User: The target is a DUF4252 domain-containing protein from the Bacteroidota/Chlorobiota group: MKKLCIYFLFLLFGFFNSMNAQDIKVHNFIGKQLNDVIANYGKPVHQDNSIPEMVSTFFKLPDRNYIFISDSSGVYQAQASLNYNTKDEAAEALTKFIKDCQSNTFISDTLSSEHIKLHKKGEKIDVTIFQMSSGKSQIKIEAAKTED

The starting design is a 65-residue minibinder: PELSPEKKILLKQFVQGAKSTIEKIEELIEAVESGDDPENILDLIDEILILAAYIVSVYESIMAQ

Predicted complex (target, then binder):
Amino acid sequence: MKKLCIYFLFLLFGFFNSMNAQDIKVHNFIGKQLNDVIANYGKPVHQDNSIPEMVSTFFKLPDRNYIFISDSSGVYQAQASLNYNTKDEAAEALTKFIKDCQSNTFISDTLSSEHIKLHKKGEKIDVTIFQMSSGKSQIKIEAAKTED
Amino acid sequence: PELSPEKKILLKQFVQGAKSTIEKIEELIEAVESGDDPENILDLIDEILILAAYIVSVYESIMAQ
């Protein structure tokens, strides 16, 4: 009984951490269909489909927003803006994101402590972190499909 | 000189974003004038701010080319 509850708590903790990592990993939708994005995030707050090769779809959650650009072949640009109450929370999330990307074949190029680029064949990611005087921080993720 | 294909796409994204922002501002004006629910008015403001941040991001990408 007690050992089973401990294992269940570990599963919940692991699930919670995985959900946080997935929330920042908008680049995983590169190449996916727009319907997969909508199924994941729900109803967009705004969509402009007036240009079929450049459909823009926007999502807002309490502490973040997402933007996806797609055509008939799927998503080719993805953006996330994530707000954190403290710089330590933002730094932890950034470190985990970079390590997860490196574990998935991305090569990182650290331009500064606030600006990291990642790339692999067919994809690039630009990551920036903004520090505010209030102690709050924002991480911006910009992912795009590339020709190589 | 001729614009690169990548810069052309970014410029189209900027124009699309600007048009969407203008349309959303017009919706906000109509909502205020009609005395719409305050929560709906705040939602429109939030959408405009998200669109504005997107336009800034597109501009930064253009300048990085």

Where does it sit?

Model: Its two helices cover target strands bearing His46, Asp48, Phe58, Ile67 and Ile69, plus the Met54 loop. All structures and binding effects here are computed rather than measured. Mutations are always in the binder, and the parent is the best design so far.

User: In helix 1, Ser20 hydrogen-bonds to target His46 and Asp48. In helix 2, Tyr54 rests on target Phe58, Ile67 and Ile69. Is S20D/Y54F predicted to be enhancing, neutral or detrimental?

Model: Neutral, so the parent stays. Asp20 keeps the His46 bond but brings like charge near Asp48. Phe54 covers the same hydrophobic patch, suggesting the hydroxyl is dispensable.

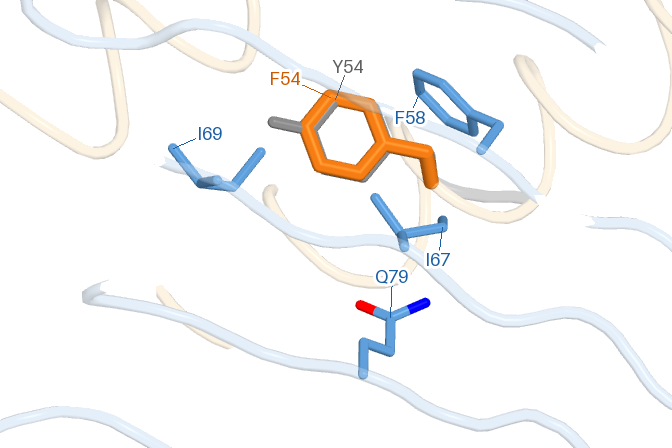
Y54F beside target Phe58, Ile67 and Ile69, with the old side chain gray, the new one orange and target residues blue. Only one of the repeated predictions is pictured each time, with dashes for its possible hydrogen bonds; the text follows the consensus of the predictions, so the two can differ.

User: Lys12 in helix 1 touches target Met54; Leu51 in helix 2 touches target His46 and Phe58. Is K12H/L51F predicted to bind worse?

Model: Yes, worse, with no reliable placement. Either ring might fit poorly where a flexible chain sat.

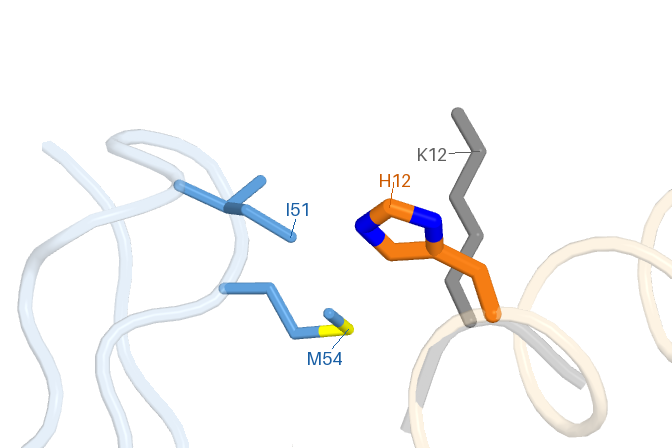
K12H, overlaid on the earlier pose, near target Ile51 and Met54.

User: Asp46 in helix 2 lies against target Lys60. Does D46N improve predicted binding?

Model: No, it is on a par, and the parent stays. Asn46 holds no steady contact, so that charge pairing probably contributes little.

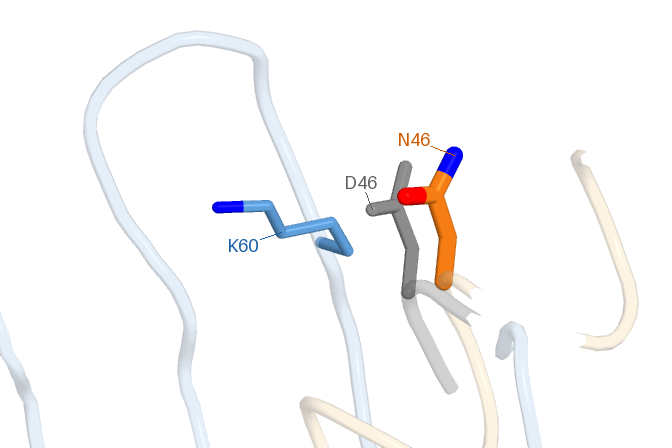
D46N near target Lys60.

User: Glu47 in helix 2 grazes target Val45, and Tyr54 covers the hydrophobic patch. How does the model classify E47P/Y54F?

Model: Neutral, and not kept. Pro47 brushes target Val45 and His46, while Phe54 retains the patch. Binder Ile50 gains target Ile67 and Ser57 loses its bond to target Gln79, perhaps offsetting changes.

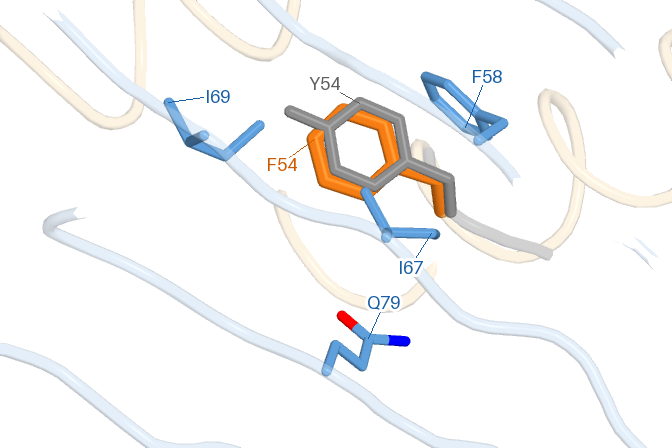
Y54F with target Phe58, Ile67, Ile69 and Gln79.

User: In helix 1, Gln13 and Gln16 both touch target Met54. Gln13 bonds to target Gln77; Gln16 meets target Asp48 and bonds to Ser56 and the Met54 backbone. Is Q13N/Q16K expected to be worse?

Model: Yes, and its pose is uncertain. Asparagine has less reach and lysine cannot accept hydrogen bonds, so either could disrupt this network.

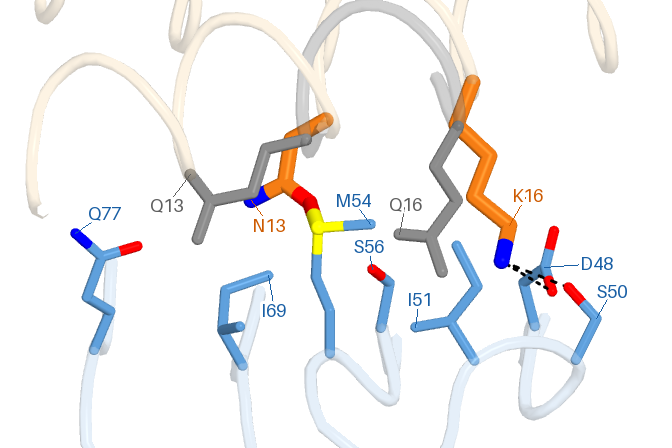
Q13N/Q16K near target Asp48, Met54, Ser56 and Gln77.

User: Glu47 still only skims target Val45. Does E47K improve computed binding?

Model: No, it is level, and the parent stands. Lys47 leans on Val45, and the tolerated reversal suggests charge matters little here.

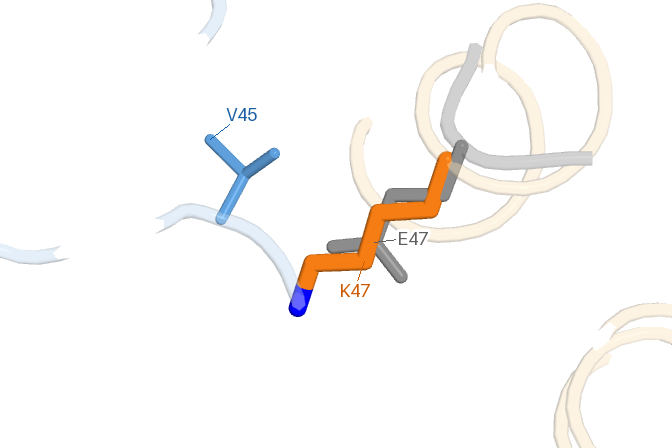
E47K beside target Val45.

User: Lys24 in helix 1 grazes target His46, and Tyr54 sits on the patch. What is the predicted effect of K24L/Y54V?

Model: Detrimental, with no dependable pose. Valine may be too short to cover the patch, though Leu24 could share the blame.

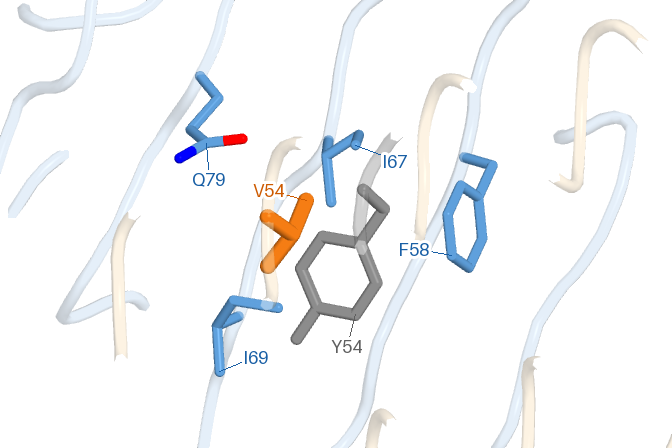
Y54V facing target Phe58, Ile67 and Ile69.

User: Ser20 bonds to target His46 and Asp48; Leu51 touches target His46 and Phe58. Is S20D/L51I predicted to be worse?

Model: No, better, and it becomes the parent. Asp20 bonds to His46 and lies against Asp48 despite their like charges, while Ile51 keeps leucine's partners. Isoleucine's branching may fit better, but neither mutation is isolated and the contacts leave the gain unexplained.

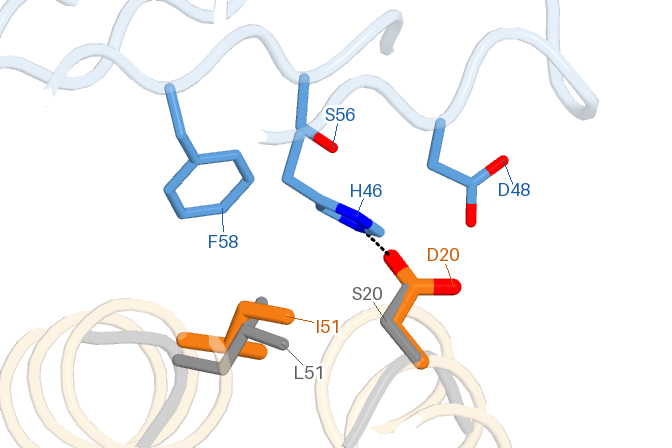
S20D/L51I near target His46, Asp48 and Phe58.

User: Asp20 now bonds to target His46, and Glu47 brushes target Val45. Does D20Y/E47Q improve predicted binding?

Model: No, it falls sharply, and the model cannot settle on a pose. Since position 47 has tolerated quite different residues, tyrosine's bulk is the likelier cause.

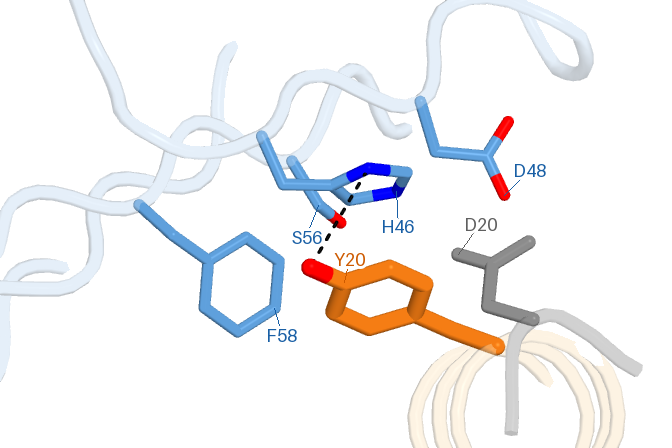
D20Y near target His46 and Asp48.

User: Lys24 skims target His46; Ile50 in helix 2 rests on target Phe58 and Lys60. How would you classify K24T/I50W?

Model: Strongly detrimental in the prediction, with no trustworthy placement. Tryptophan may be too large to lie between helix and sheet, though Thr24's share is unknown.

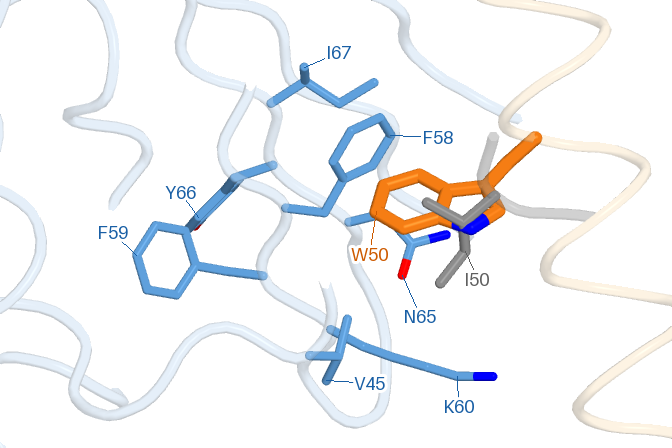
I50W near target Phe58, Lys60, Asn65 and Ile67.

User: In this parent, Gln13 bonds to target Gln77, while Gln16 touches target Asp48 and Met54 and bonds to the latter's backbone. Is Q13N/Q16K predicted to be worse here?

Model: Yes, far worse, again without a reliable pose. At least one of these glutamines seems important.

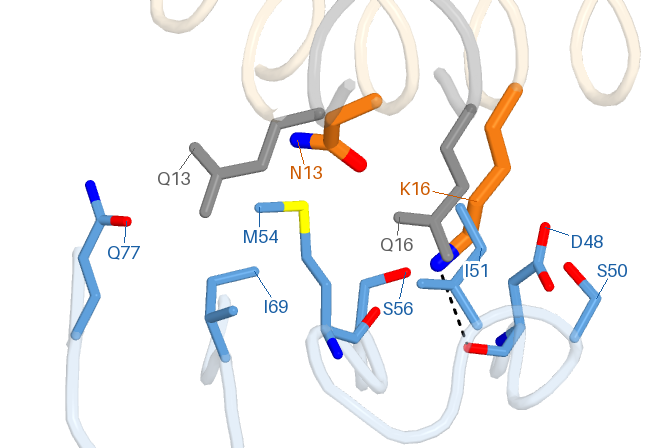
Q13N/Q16K with target Asp48, Met54 and Gln77.

User: Asp20 meets target His46 and Asp48; Glu47 grazes target Val45. Does D20A/E47D improve modelled binding?

Model: No, it declines. Ala20 touches His46 without a hydrogen bond, and Asp47 only brushes target Val45 and Lys60. Binder Asp43 gains a salt bridge to Lys60, but Ser57 loses target Gln79. The missing hydrogen bonds may outweigh the gain.

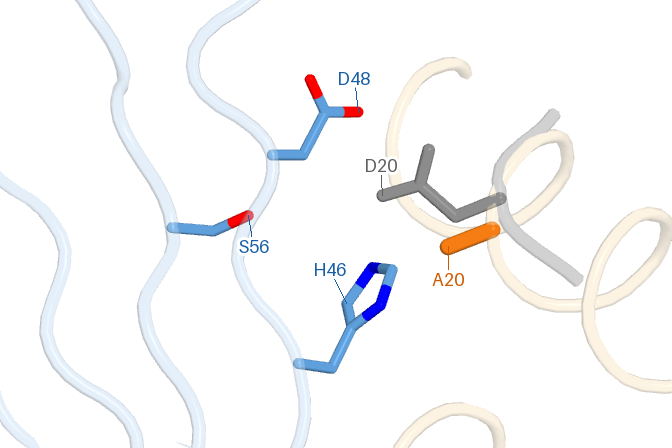
D20A near target His46 and Asp48.

User: Gln13 bonds to target Gln77, and Ser57 in helix 2 to target Gln79 and Glu142. What is the computed effect of Q13Y/S57K?

Model: Strongly detrimental, leaving the placement unclear. Both enlarge a hydrogen-bonding side chain, so either might crowd the interface.

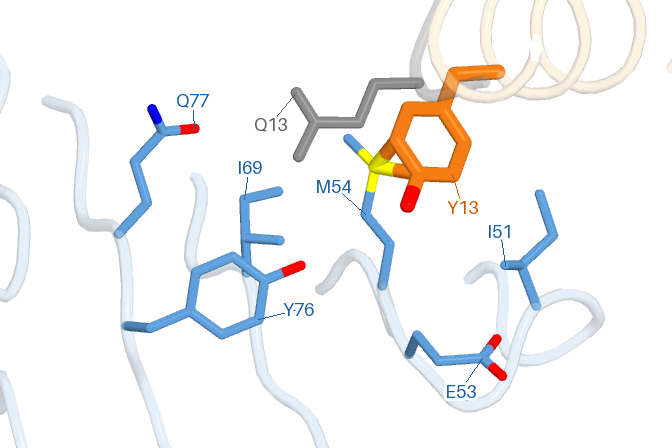
Q13Y near target Met54, Tyr76 and Gln77.

User: Ile9 in helix 1 has no lasting contact, and Tyr54 covers the patch. Is I9H/Y54F predicted to be worse?

Model: No, far better, and it is the new parent. His9 reaches target Met54 and Tyr76, while Phe54 keeps the patch. Earlier pairs containing Y54F are neutral, so histidine's added contact is the likelier source, though it is not tested alone.

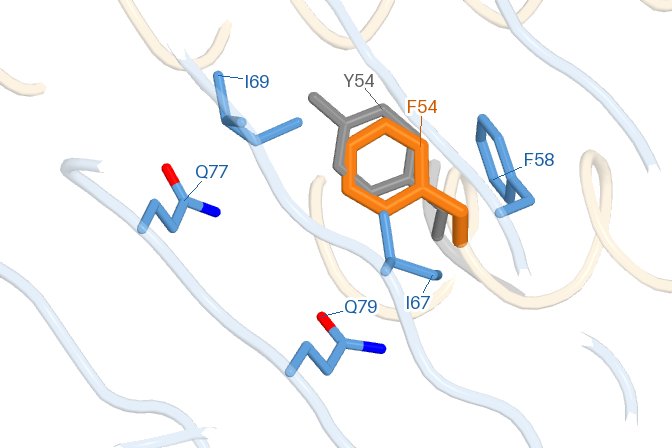
Y54F among target Phe58, Ile67 and Ile69.

User: Glu47 now bonds to target His46, and Ile50 touches target Phe58 and Lys60. Does E47V/I50L improve predicted binding?

Model: Yes, and both carry forward. Val47 nestles against target Val45 and His46, while Leu50 keeps Phe58 and trades Lys60 for Asn65 and Ile67. The extra nonpolar contact plausibly outweighs Gln13 losing target Met54 and Ser57 losing target Gln79.

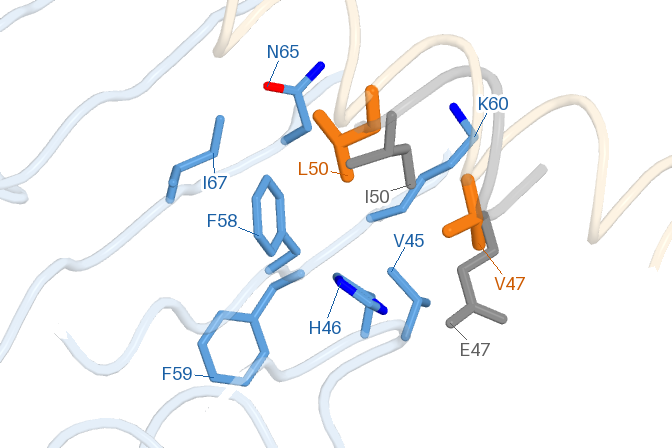
E47V/I50L near target Val45, His46, Phe58, Asn65 and Ile67.

User: Lys24 and Val47 both touch target His46, and Val47 also meets Val45. How does the model classify K24T/V47T?

Model: Neutral, so the parent stays. Thr24 only grazes His46, and Thr47 keeps it but loses Val45. New bonds from His9 to target Gln77 and from Gln16 to target Asp48 and Ser50 may offset their lost Met54 contacts.

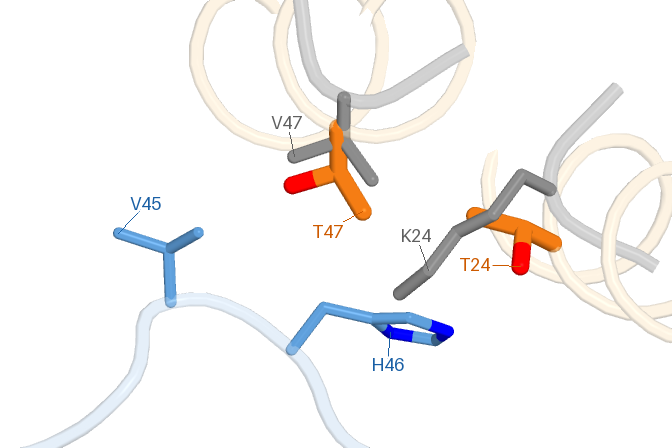
K24T/V47T beside target Val45 and His46.

User: Phe54 rests on target Phe58, Ile67 and Ile69. Is F54L expected to be worse?

Model: No, better, and it becomes the parent. Leu54 keeps the same partners. Gln13 trades target Gln77 for Met54, and Gln16 shifts its bonding from the Met54 backbone to target Asp48 and Ser50. Leucine may let the helices settle closer while retaining reach that valine lacks.

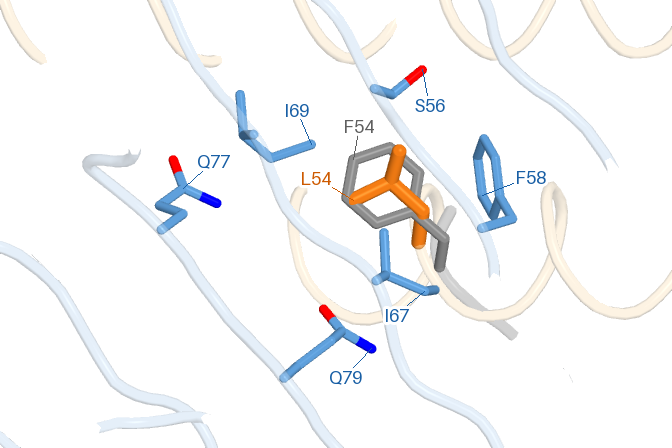
F54L against target Phe58, Ile67 and Ile69.

User: His9 touches target Met54 and bonds to Tyr76; Asp20 bonds to target His46. Does H9E/D20S improve predicted binding?

Model: No, it drops steeply. Glu9 merely skims Met54, Ser20 bonds to target Asp48 instead of His46, and Gln16 loses its Asp48 bond. Losing the Tyr76 and His46 contacts probably matters, but their shares cannot be separated.

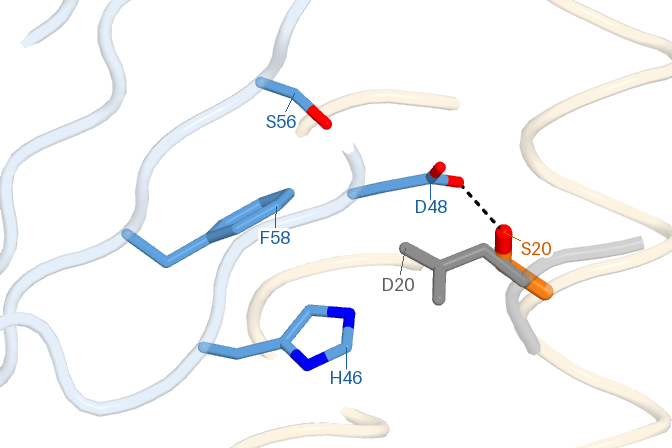
D20S near target His46 and Asp48.

User: Which design is best overall?

Model: The one carrying I9H/S20D/E47V/I50L/L51I/Y54L, predicted to bind far better than the start, with a confidently modelled interface: PELSPEKKHLLKQFVQGAKDTIEKIEELIEAVESGDDPENILDLIDVILLIAALIVSVYESIMAQ

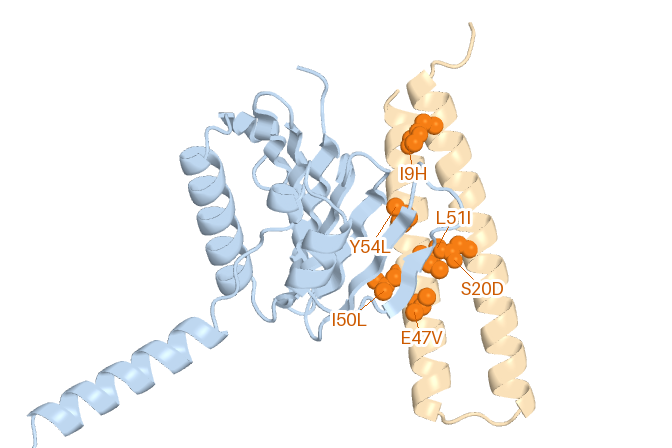
The final complex, with the target pale blue, the binder pale orange and side chains changed from the start as orange spheres.

User: What does this target want from a binder?

Model: The predictions favor medium aliphatic side chains on helix 2: Leu50, Ile51 and Leu54 around target Phe58, with Leu54 also covering Ile67 and Ile69. Nearby, Ser57 bonds to target Gln79, Lys140 and Glu142, and Glu60 forms a salt bridge with Lys140.

On helix 1, they favor His9 against target Tyr76 and Met54, Lys12 and Gln13 along the Met54 loop, Gln16 bonding to target Asp48 and Ser50, and Asp20 bonding to target His46. Binder positions 24, 46 and 47 look more forgiving.

They disfavor large aromatics at 13, 20, 50 and 51, valine at 54, lysine at 16 or 57, and glutamate at 9. Each appears only alongside another mutation, so these cautions are inferences.